# Side-chain requirements of a nanobody against a Bacteroidota RNA-binding protein

A lone glutamate stood out in the target site, the only acidic residue on a largely helical surface of hydrophobic and basic side chains. The target was an RNA-binding protein from Bacteroidota, or possibly one domain of it, and the binder was a nanobody. All structures and binding outcomes were computed, and none was confirmed by experiment.

Target sequence: MYKKKDDRKNESLELKDVIREMLQNYHIEEKFDHTRLLASWERLMGKPIASRTSKLFVKDNVLFVRLTSAPLKSEMNLNKAKVLDIFKKEFGEKVLKDIVFQ

Starting nanobody: QVQLQESGGGLVQAGGSLKLSCTASGLTSSIKAMGWFRQIARKKREFVASINVSDGSTNYLDSVKGRFIISRDDAKNTLYLQMNSLKPEDTAVYYCAASNNPLLSGLVFSYDYWGQGTQVTVSS

Folding the sequences together gives this model.
Amino acid sequence: MYKKKDDRKNESLELKDVIREMLQNYHIEEKFDHTRLLASWERLMGKPIASRTSKLFVKDNVLFVRLTSAPLKSEMNLNKAKVLDIFKKEFGEKVLKDIVFQ
Amino acid sequence: QVQLQESGGGLVQAGGSLKLSCTASGLTSSIKAMGWFRQIARKKREFVASINVSDGSTNYLDSVKGRFIISRDDAKNTLYLQMNSLKPEDTAVYYCAASNNPLLSGLVFSYDYWGQGTQVTVSS
Repeated sequence: MYKKKDDRKNESLELKDVIREMLQNYHIEEKFDHTRLLASWERLMGKPIASRTSKLFVKDNVLFVRLTSAPLKSEMNLNKAKVLDIFKKEFGEKVLKDIVFQ
Repeated sequence: QVQLQESGGGLVQAGGSLKLSCTASGLTSSIKAMGWFRQIARKKREFVASINVSDGSTNYLDSVKGRFIISRDDAKNTLYLQMNSLKPEDTAVYYCAASNNPLLSGLVFSYDYWGQGTQVTVSS
């Protein structure tokens, strides 16, 4: 009477728990990577670009950057691929899929 | 904190050569990249060449590649631009620039320090 059904229930509950824990750890690691990325903006881009940045955030693996200078915005858009590569080299190929300069 | 002084500009005939110099003074240990930009009258500043201070790697504007040579003398804190086979379209004010950040060396906004410029005029 005991065990066989309980053993399958225990295995199913363990698998559910492992999957939940993996998803939480993945989510935490992703948030840490984005936080580290945002903190690195001035170091990687330099003070002249950082001082002209009014808003900076990540959503859906896209880095959104609001710039206060139209000439800078134009220059950054022409160099989007290079900027994106800098972040991919620092934080991995999957950290960002795109950058948007506003 | 860093001062840049250009010299070596002037009038030269097409096909001729000039060598520009830029001496850096002040807190020069912070400099990670140096470059040359030029400004044709009433146009935006245009990247010409850059050099990474650490590894000596260089980048050039395509239209000057093979004609211009950027180099640096660490002991003298001096940047050079050897300009050969000059054309009238090379006529511009040439600016020396220095950056504390080597990563975006082709961008004007990556440079923290600027010289006052030196005129280069190429006659036909």

Residues were numbered sequentially along each chain, without an antibody numbering scheme. The starting nanobody engaged the target through its third complementarity-determining loop, CDR3. Its Asn101 hydrogen-bonded to the target backbone, the backbone of its Val108 bonded to target Glu75, and its Leu103, Leu104, Leu107, Phe109 and Asp112 lay against the helices. Each design was built on the running best, initially this nanobody, and every substitution fell within CDR3.

## 1. Position 112

The binder was changed by substitution of aspartate 112 to tyrosine, and predicted binding was impaired. Both side chains rested against target Pro48. Aromatic rings often stack well on proline, but this one found no additional partner, and losing a negative charge beside a basic surface may have been costly.

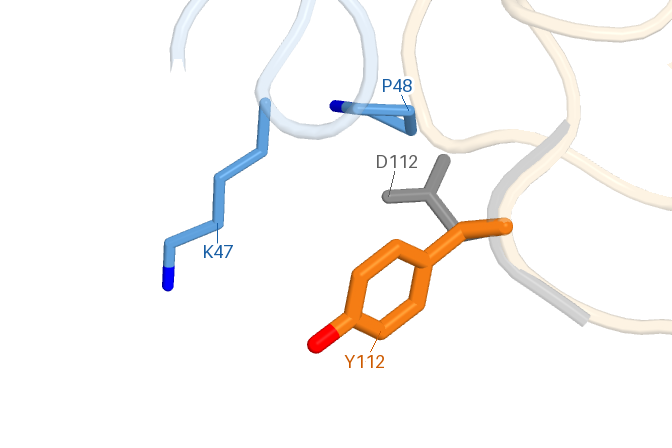
Aspartate 112 to tyrosine, with the old side chain gray, the new one orange, and target Lys47 and Pro48 blue. These views use one predicted model apiece and draw its polar contacts as dashes; some don't hold up in repeat predictions, and the text doesn't count them.

## 2. Position 107

Taken on its own, leucine 107 to proline appeared to disfavor predicted binding strongly. The leucine had lain across target Glu75 and Asn79, whereas the variant could not be placed reliably. Proline has less reach and restricts the backbone, and either property could have been responsible.

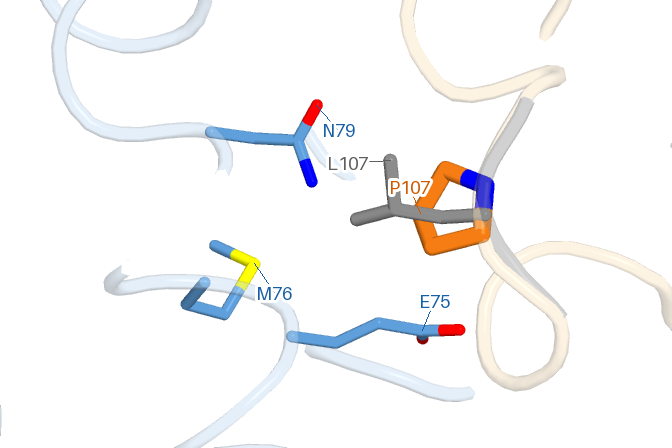
Leucine 107 to proline, overlaid on the earlier pose beside target Glu75, Met76 and Asn79.

## 3. Positions 110 and 111

The next design combined serine 110 to tryptophan with tyrosine 111 to glycine. Relative to the running best, predicted affinity was sharply lowered. The original residues had only grazed target Ile49 and Pro48, respectively, yet no dependable complex emerged. Added bulk or added flexibility may have disturbed the loop, but the two could not be separated.

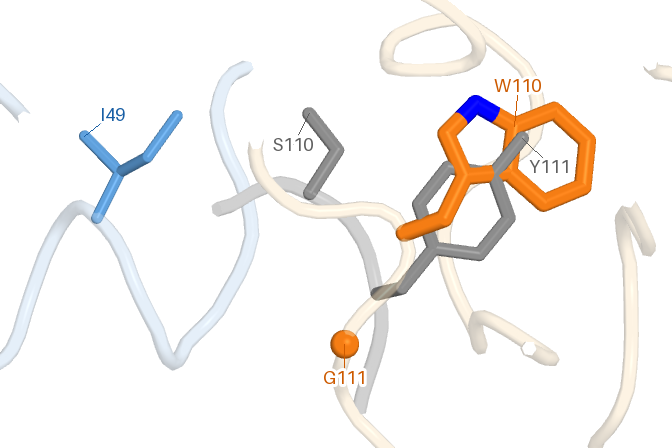
Serine 110 to tryptophan and tyrosine 111 to glycine, overlaid on the earlier pose near target Ile49.

## 4. Position 109

Owing to the substitution of phenylalanine 109 to isoleucine, the modelled complex weakened greatly. The ring had nestled against target Arg52, Pro71 and Leu72, and without it the binder's position became uncertain. Isoleucine is also hydrophobic, so the ring's reach and flat face probably mattered.

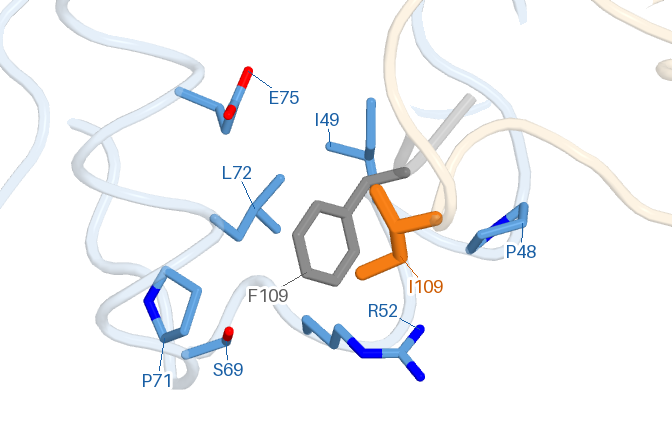
Phenylalanine 109 to isoleucine among target residues including Arg52, Pro71 and Leu72.

## 5. Position 104

The binder was altered from leucine 104 to isoleucine, and a large impairment of predicted binding followed. Leucine had fitted against target Met45, Lys82, Val83 and Ile86, but its isomer gave no trustworthy arrangement. Moving the branch closer to the backbone presumably spoiled the fit to this mostly nonpolar patch.

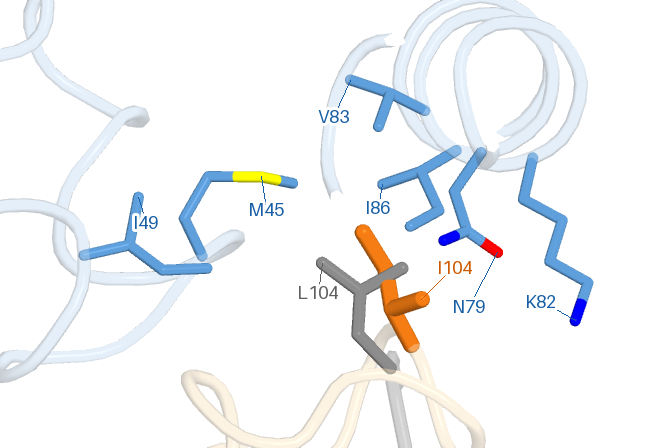
Leucine 104 to isoleucine beside target Met45, Lys82, Val83 and Ile86.

## 6. Position 110

By itself, serine 110 to valine appeared to disfavor modelled binding. Serine had brushed target Ile49, and valine extended that faint contact to Met45 and Pro48. Binder Asn101 gained a hydrogen bond to the backbone of target Met45, and binder Phe109 met target Glu75. These gains did not explain the poorer result.

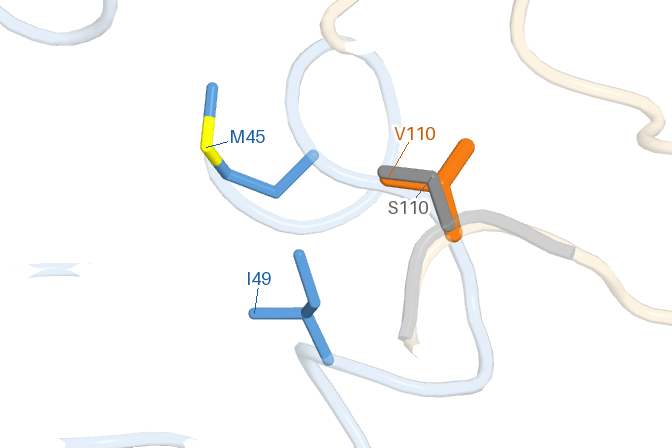
Serine 110 to valine near target Met45 and Ile49.

## 7. Positions 103 and 106

Leucine 103 to arginine was paired with glycine 106 to threonine. Relative to the running best, predicted affinity was raised, and both substitutions were carried forward.

Arginine preserved the leucine's contacts with target Leu44 and Ile86, plausibly through its aliphatic stem, although it brought a like charge near target Arg43. Threonine lightly met target Lys82, where glycine had made no steady contact. Binder Asn101 also exchanged its backbone partner at target Arg43 for Met45. Neither substitution could be credited separately.

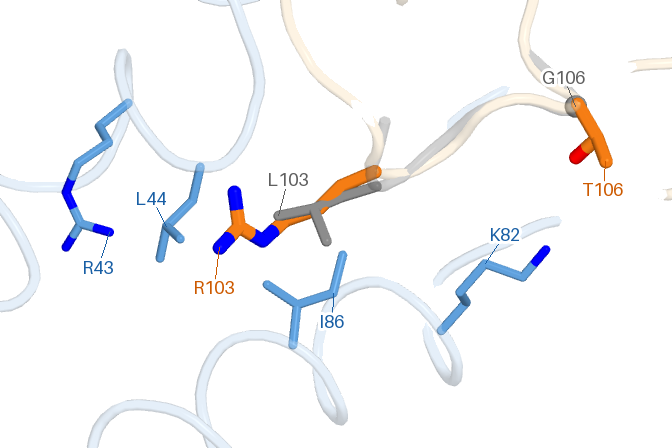
Leucine 103 to arginine and glycine 106 to threonine, with target Arg43, Leu44, Lys82 and Ile86.

## 8. Position 112

With the substitution of aspartate 112 to methionine, the predicted complex weakened. Contact with target Pro48 persisted, but binder Arg103 left target Leu44, forming a salt bridge with Asp85 and approaching the like charge of Lys89. Binder Asn101 lost its bond to target Met45. As tyrosine had also fared poorly here, a small or acidic residue seemed preferable.

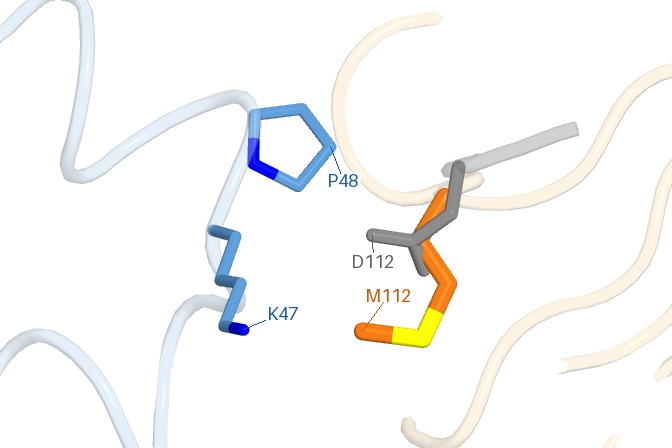
Aspartate 112 to methionine beside target Lys47 and Pro48.

## 9. Position 103

The binder was changed from arginine 103 to serine, with impairment the predicted result for binding. The nanobody adopted a different pose, in which serine merely skimmed target Ile49 and Leu72. Leucine and arginine had both reached target Leu44 and Ile86, suggesting that a substantial nonpolar segment here helped hold the loop in place.

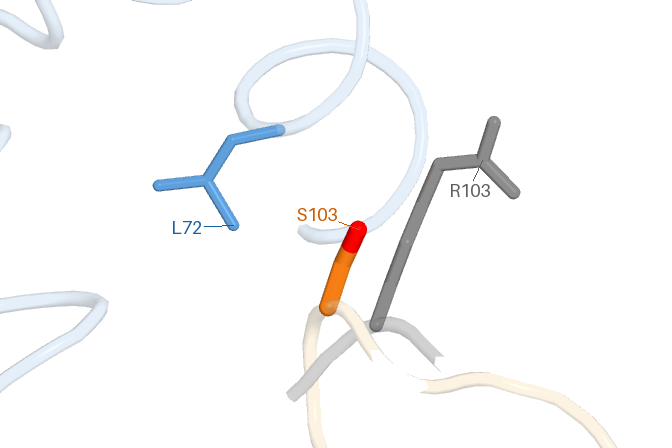
Arginine 103 to serine near target Leu72, with the old binder overlaid on the new pose.

## 10. Position 107

In isolation, leucine 107 to serine appeared to disfavor computed binding severely. Leucine's packing against target Glu75 and Asn79 gave way to an unresolved binding mode. Since serine lacks proline's backbone restriction, the simplest reading of both results was that leucine's bulk was needed, even against polar neighbors.

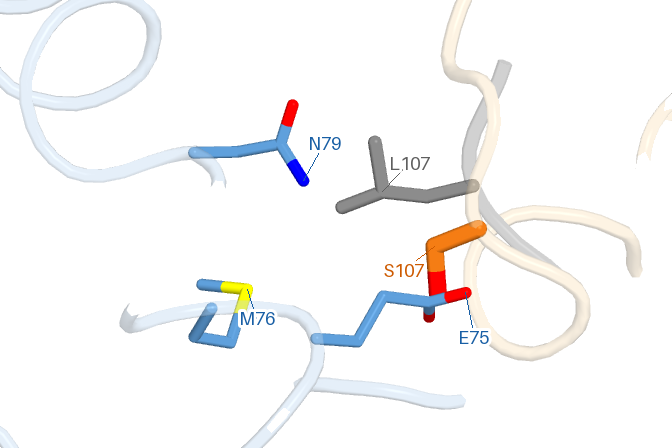
Leucine 107 to serine, overlaid on the earlier pose beside target Glu75, Met76 and Asn79.

## 11. Position 109

Phenylalanine 109 to isoleucine recurred, now alongside binder Arg103 and Thr106. Predicted affinity fell far below that of the running best. Phenylalanine had contacted target Arg52, Pro71 and Leu72 while its backbone bonded to Glu75, and isoleucine again left the pose in doubt. The apparent need for the ring thus held in both backgrounds.

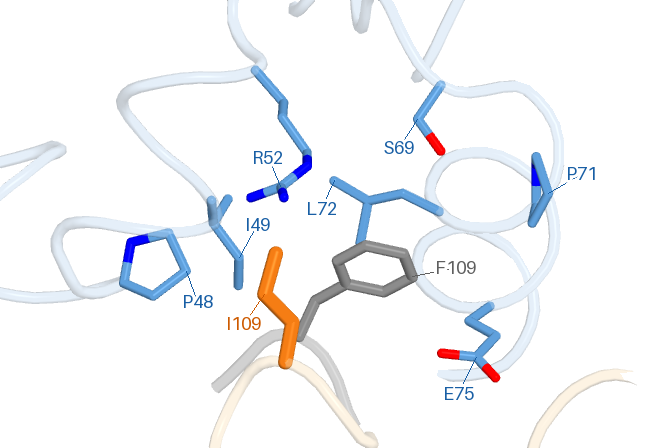
Phenylalanine 109 to isoleucine near target Arg52, Pro71, Leu72 and Glu75.

## 12. Position 101

Owing to the substitution of asparagine 101 to aspartate, the modelled complex weakened drastically. Asparagine had bonded to the backbone of target Leu44 and Met45 and rested on Gly46, whereas the variant had no credible placement. Aspartate has a similar shape but lacks the amide's hydrogen-bond donor, and backbone carbonyls probably repelled its charge.

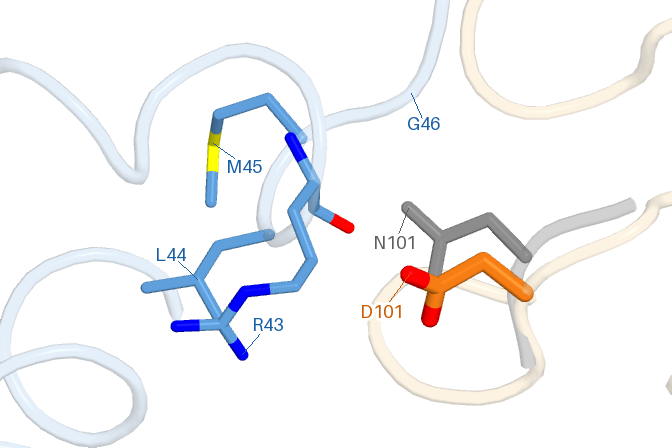
Asparagine 101 to aspartate beside target Arg43, Leu44, Met45 and Gly46.

## 13. Positions 109 and 111

The binder received phenylalanine 109 to tryptophan and tyrosine 111 to phenylalanine. What followed for predicted binding was severe impairment. Tryptophan kept the old ring's partners and also pressed against target Ile49 and Glu75, but the backbones of binder residues 108 and 109 lost their hydrogen bonds to Glu75. Residue 111 still only grazed target Pro48. The larger ring may have displaced the loop, although its effect was not isolated.

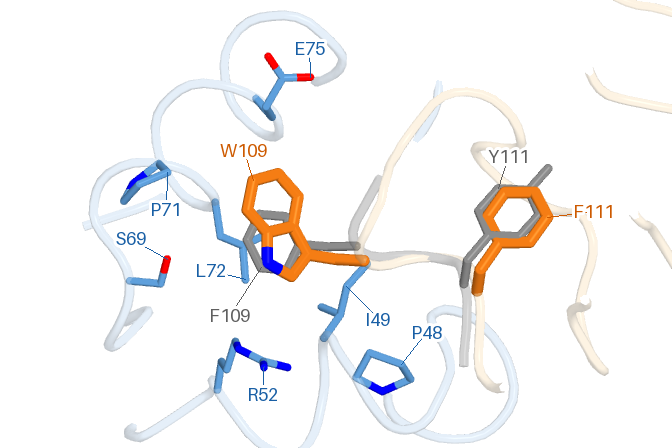
Phenylalanine 109 to tryptophan and tyrosine 111 to phenylalanine near target Pro48, Ile49, Arg52, Pro71, Leu72 and Glu75.

## 14. Positions 106 and 109

Taken together, threonine 106 to tryptophan and phenylalanine 109 to leucine appeared to disfavor predicted binding. Where threonine had brushed target Lys82, tryptophan covered Asn79, Lys82 and Val83. Leucine kept target Arg52 and Leu72 but traded Pro71 for Pro48.

The pose shifted, with binder Leu104 leaving target Val83 and binder Leu107 moving from target Asn79 to Ile49 and Leu72. The loop's backbone bonds to target Glu75 again disappeared, a loss that the new packing seemingly did not offset.

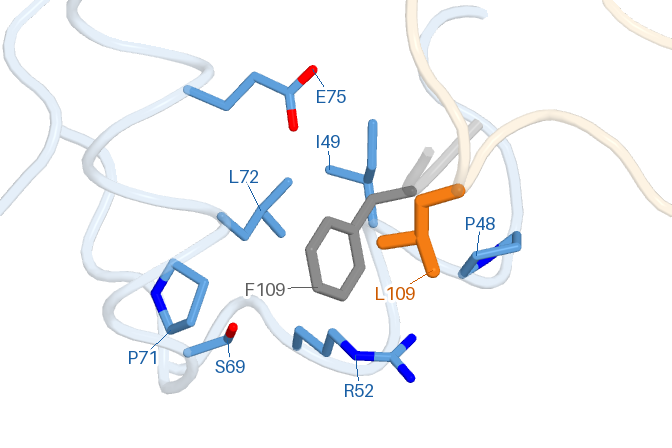
Phenylalanine 109 to leucine near target Pro48, Arg52, Pro71, Leu72 and Glu75.

## 15. Position 111

The next substitution was tyrosine 111 to methionine. Predicted affinity was raised, and this design became the running best. Both residues made only glancing contact with target Pro48, so the contacts offered no explanation.

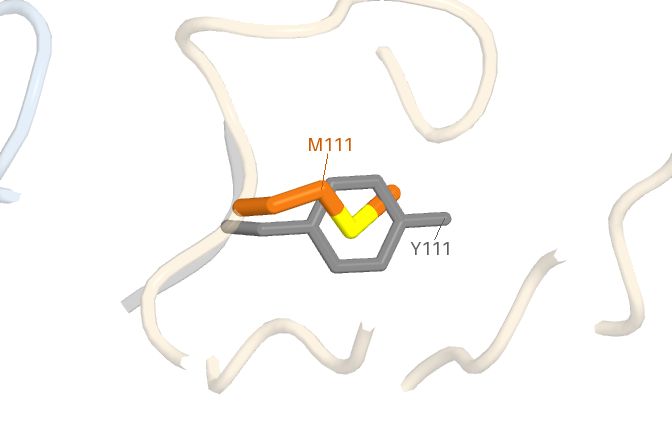
Tyrosine 111 to methionine, with no target residue near enough to be drawn.

## 16. Position 101

On substitution of asparagine 101 to glutamine, the computed complex weakened. Hydrogen bonds to the backbone of target Leu44 and Met45 gave way to faint contacts from Arg43 to Gly46, and binder Arg103 withdrew from target Arg43 and Leu44. Glutamine retained the amide, but its extra methylene probably put that group out of register.

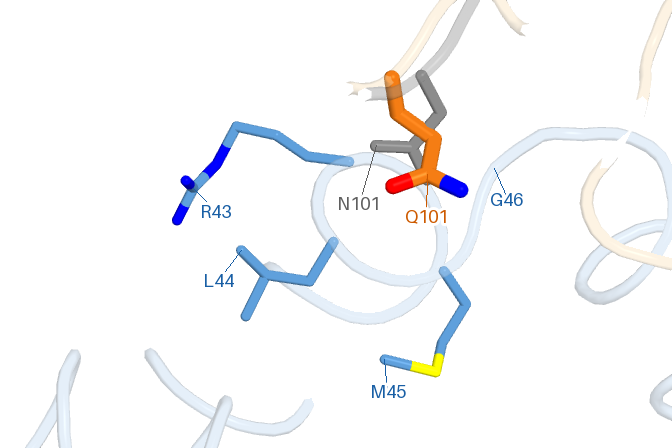
Asparagine 101 to glutamine beside target Arg43, Leu44, Met45 and Gly46.

## 17. Position 105

The binder was changed from serine 105 to proline. Predicted binding was enhanced, and the substitution was retained. Neither residue contacted the target consistently. Proline may have stiffened the loop in a suitable conformation, an inference that the contacts could not confirm.

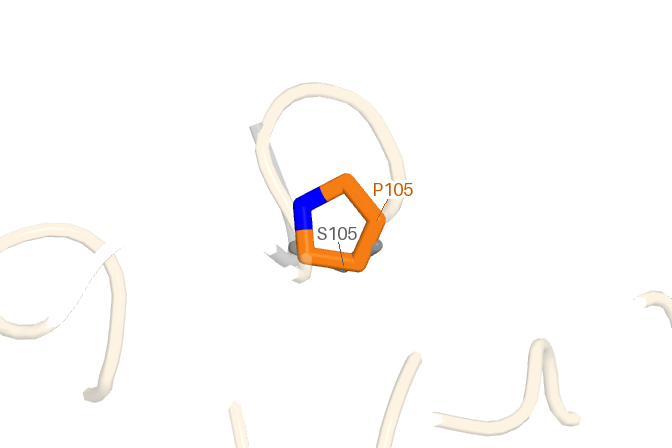
Serine 105 to proline, with no target residue close enough to appear.

## 18. Positions 103 and 109

In combination, arginine 103 to lysine and phenylalanine 109 to arginine appeared to disfavor predicted binding heavily. In the running best, binder Arg103 lay against target Leu44 and Ile86 and now bonded to the backbone of Arg43, while binder Phe109 met target Arg52, Pro71 and Leu72. The variant yielded no convincing pose. Replacing the ring with a positive charge beside Arg52 was a plausible cause, though lysine may have contributed.

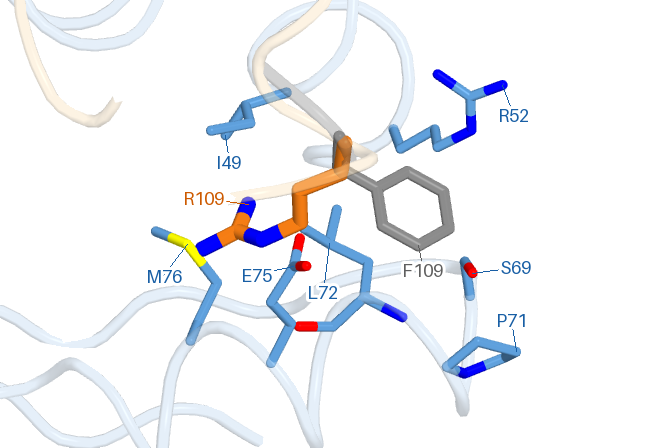
Phenylalanine 109 to arginine, overlaid on the earlier pose near target Arg52, Pro71, Leu72 and Glu75.

## The resulting design and the target's preferences

The best design overall was design 17, which carried leucine 103 to arginine, serine 105 to proline, glycine 106 to threonine and tyrosine 111 to methionine. Its predicted binding far surpassed that of the starting nanobody, and its interface was modelled with confidence.

Final sequence: QVQLQESGGGLVQAGGSLKLSCTASGLTSSIKAMGWFRQIARKKREFVASINVSDGSTNYLDSVKGRFIISRDDAKNTLYLQMNSLKPEDTAVYYCAASNNPRLPTLVFSMDYWGQGTQVTVSS

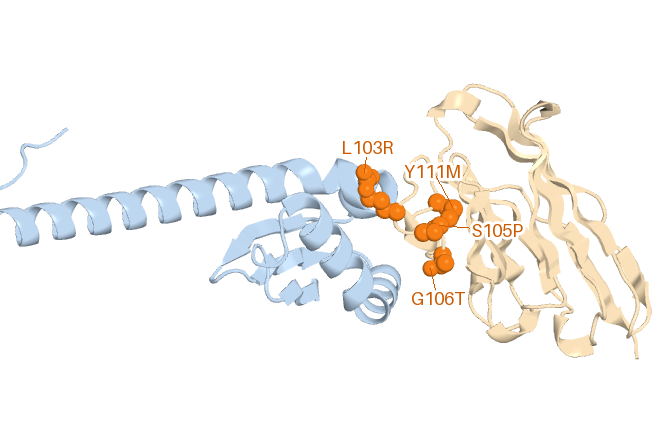
The final complex, with the target pale blue, the binder pale orange and the substituted side chains as orange spheres.

The predictions favored an interface carried by binder positions 101, 103, 104, 107, 108 and 109. At 101 they favored asparagine, a short, neutral hydrogen-bond donor for the target backbone. At 103 they favored a side chain long enough to reach target Leu44 and Ile86. Leucine was preferred at 104, against target Met45, Val83 and Ile86, and at 107, across target Glu75 and Asn79. Phenylalanine suited 109, with the backbone of 108 and 109 bonded to target Glu75. At the margin, aspartate at 112 outperformed larger neutral residues.

The computed outcomes argued against truncating or rebranching these side chains, charging or lengthening residue 101, and adding bulk at the expense of the bonds to Glu75. Gains traceable to single substitutions came from proline at 105 and methionine at 111, which had little or no target contact, although other changes at such peripheral positions fared poorly. Overall, the predictions favored preserving the closely fitted core and refining the loop around it.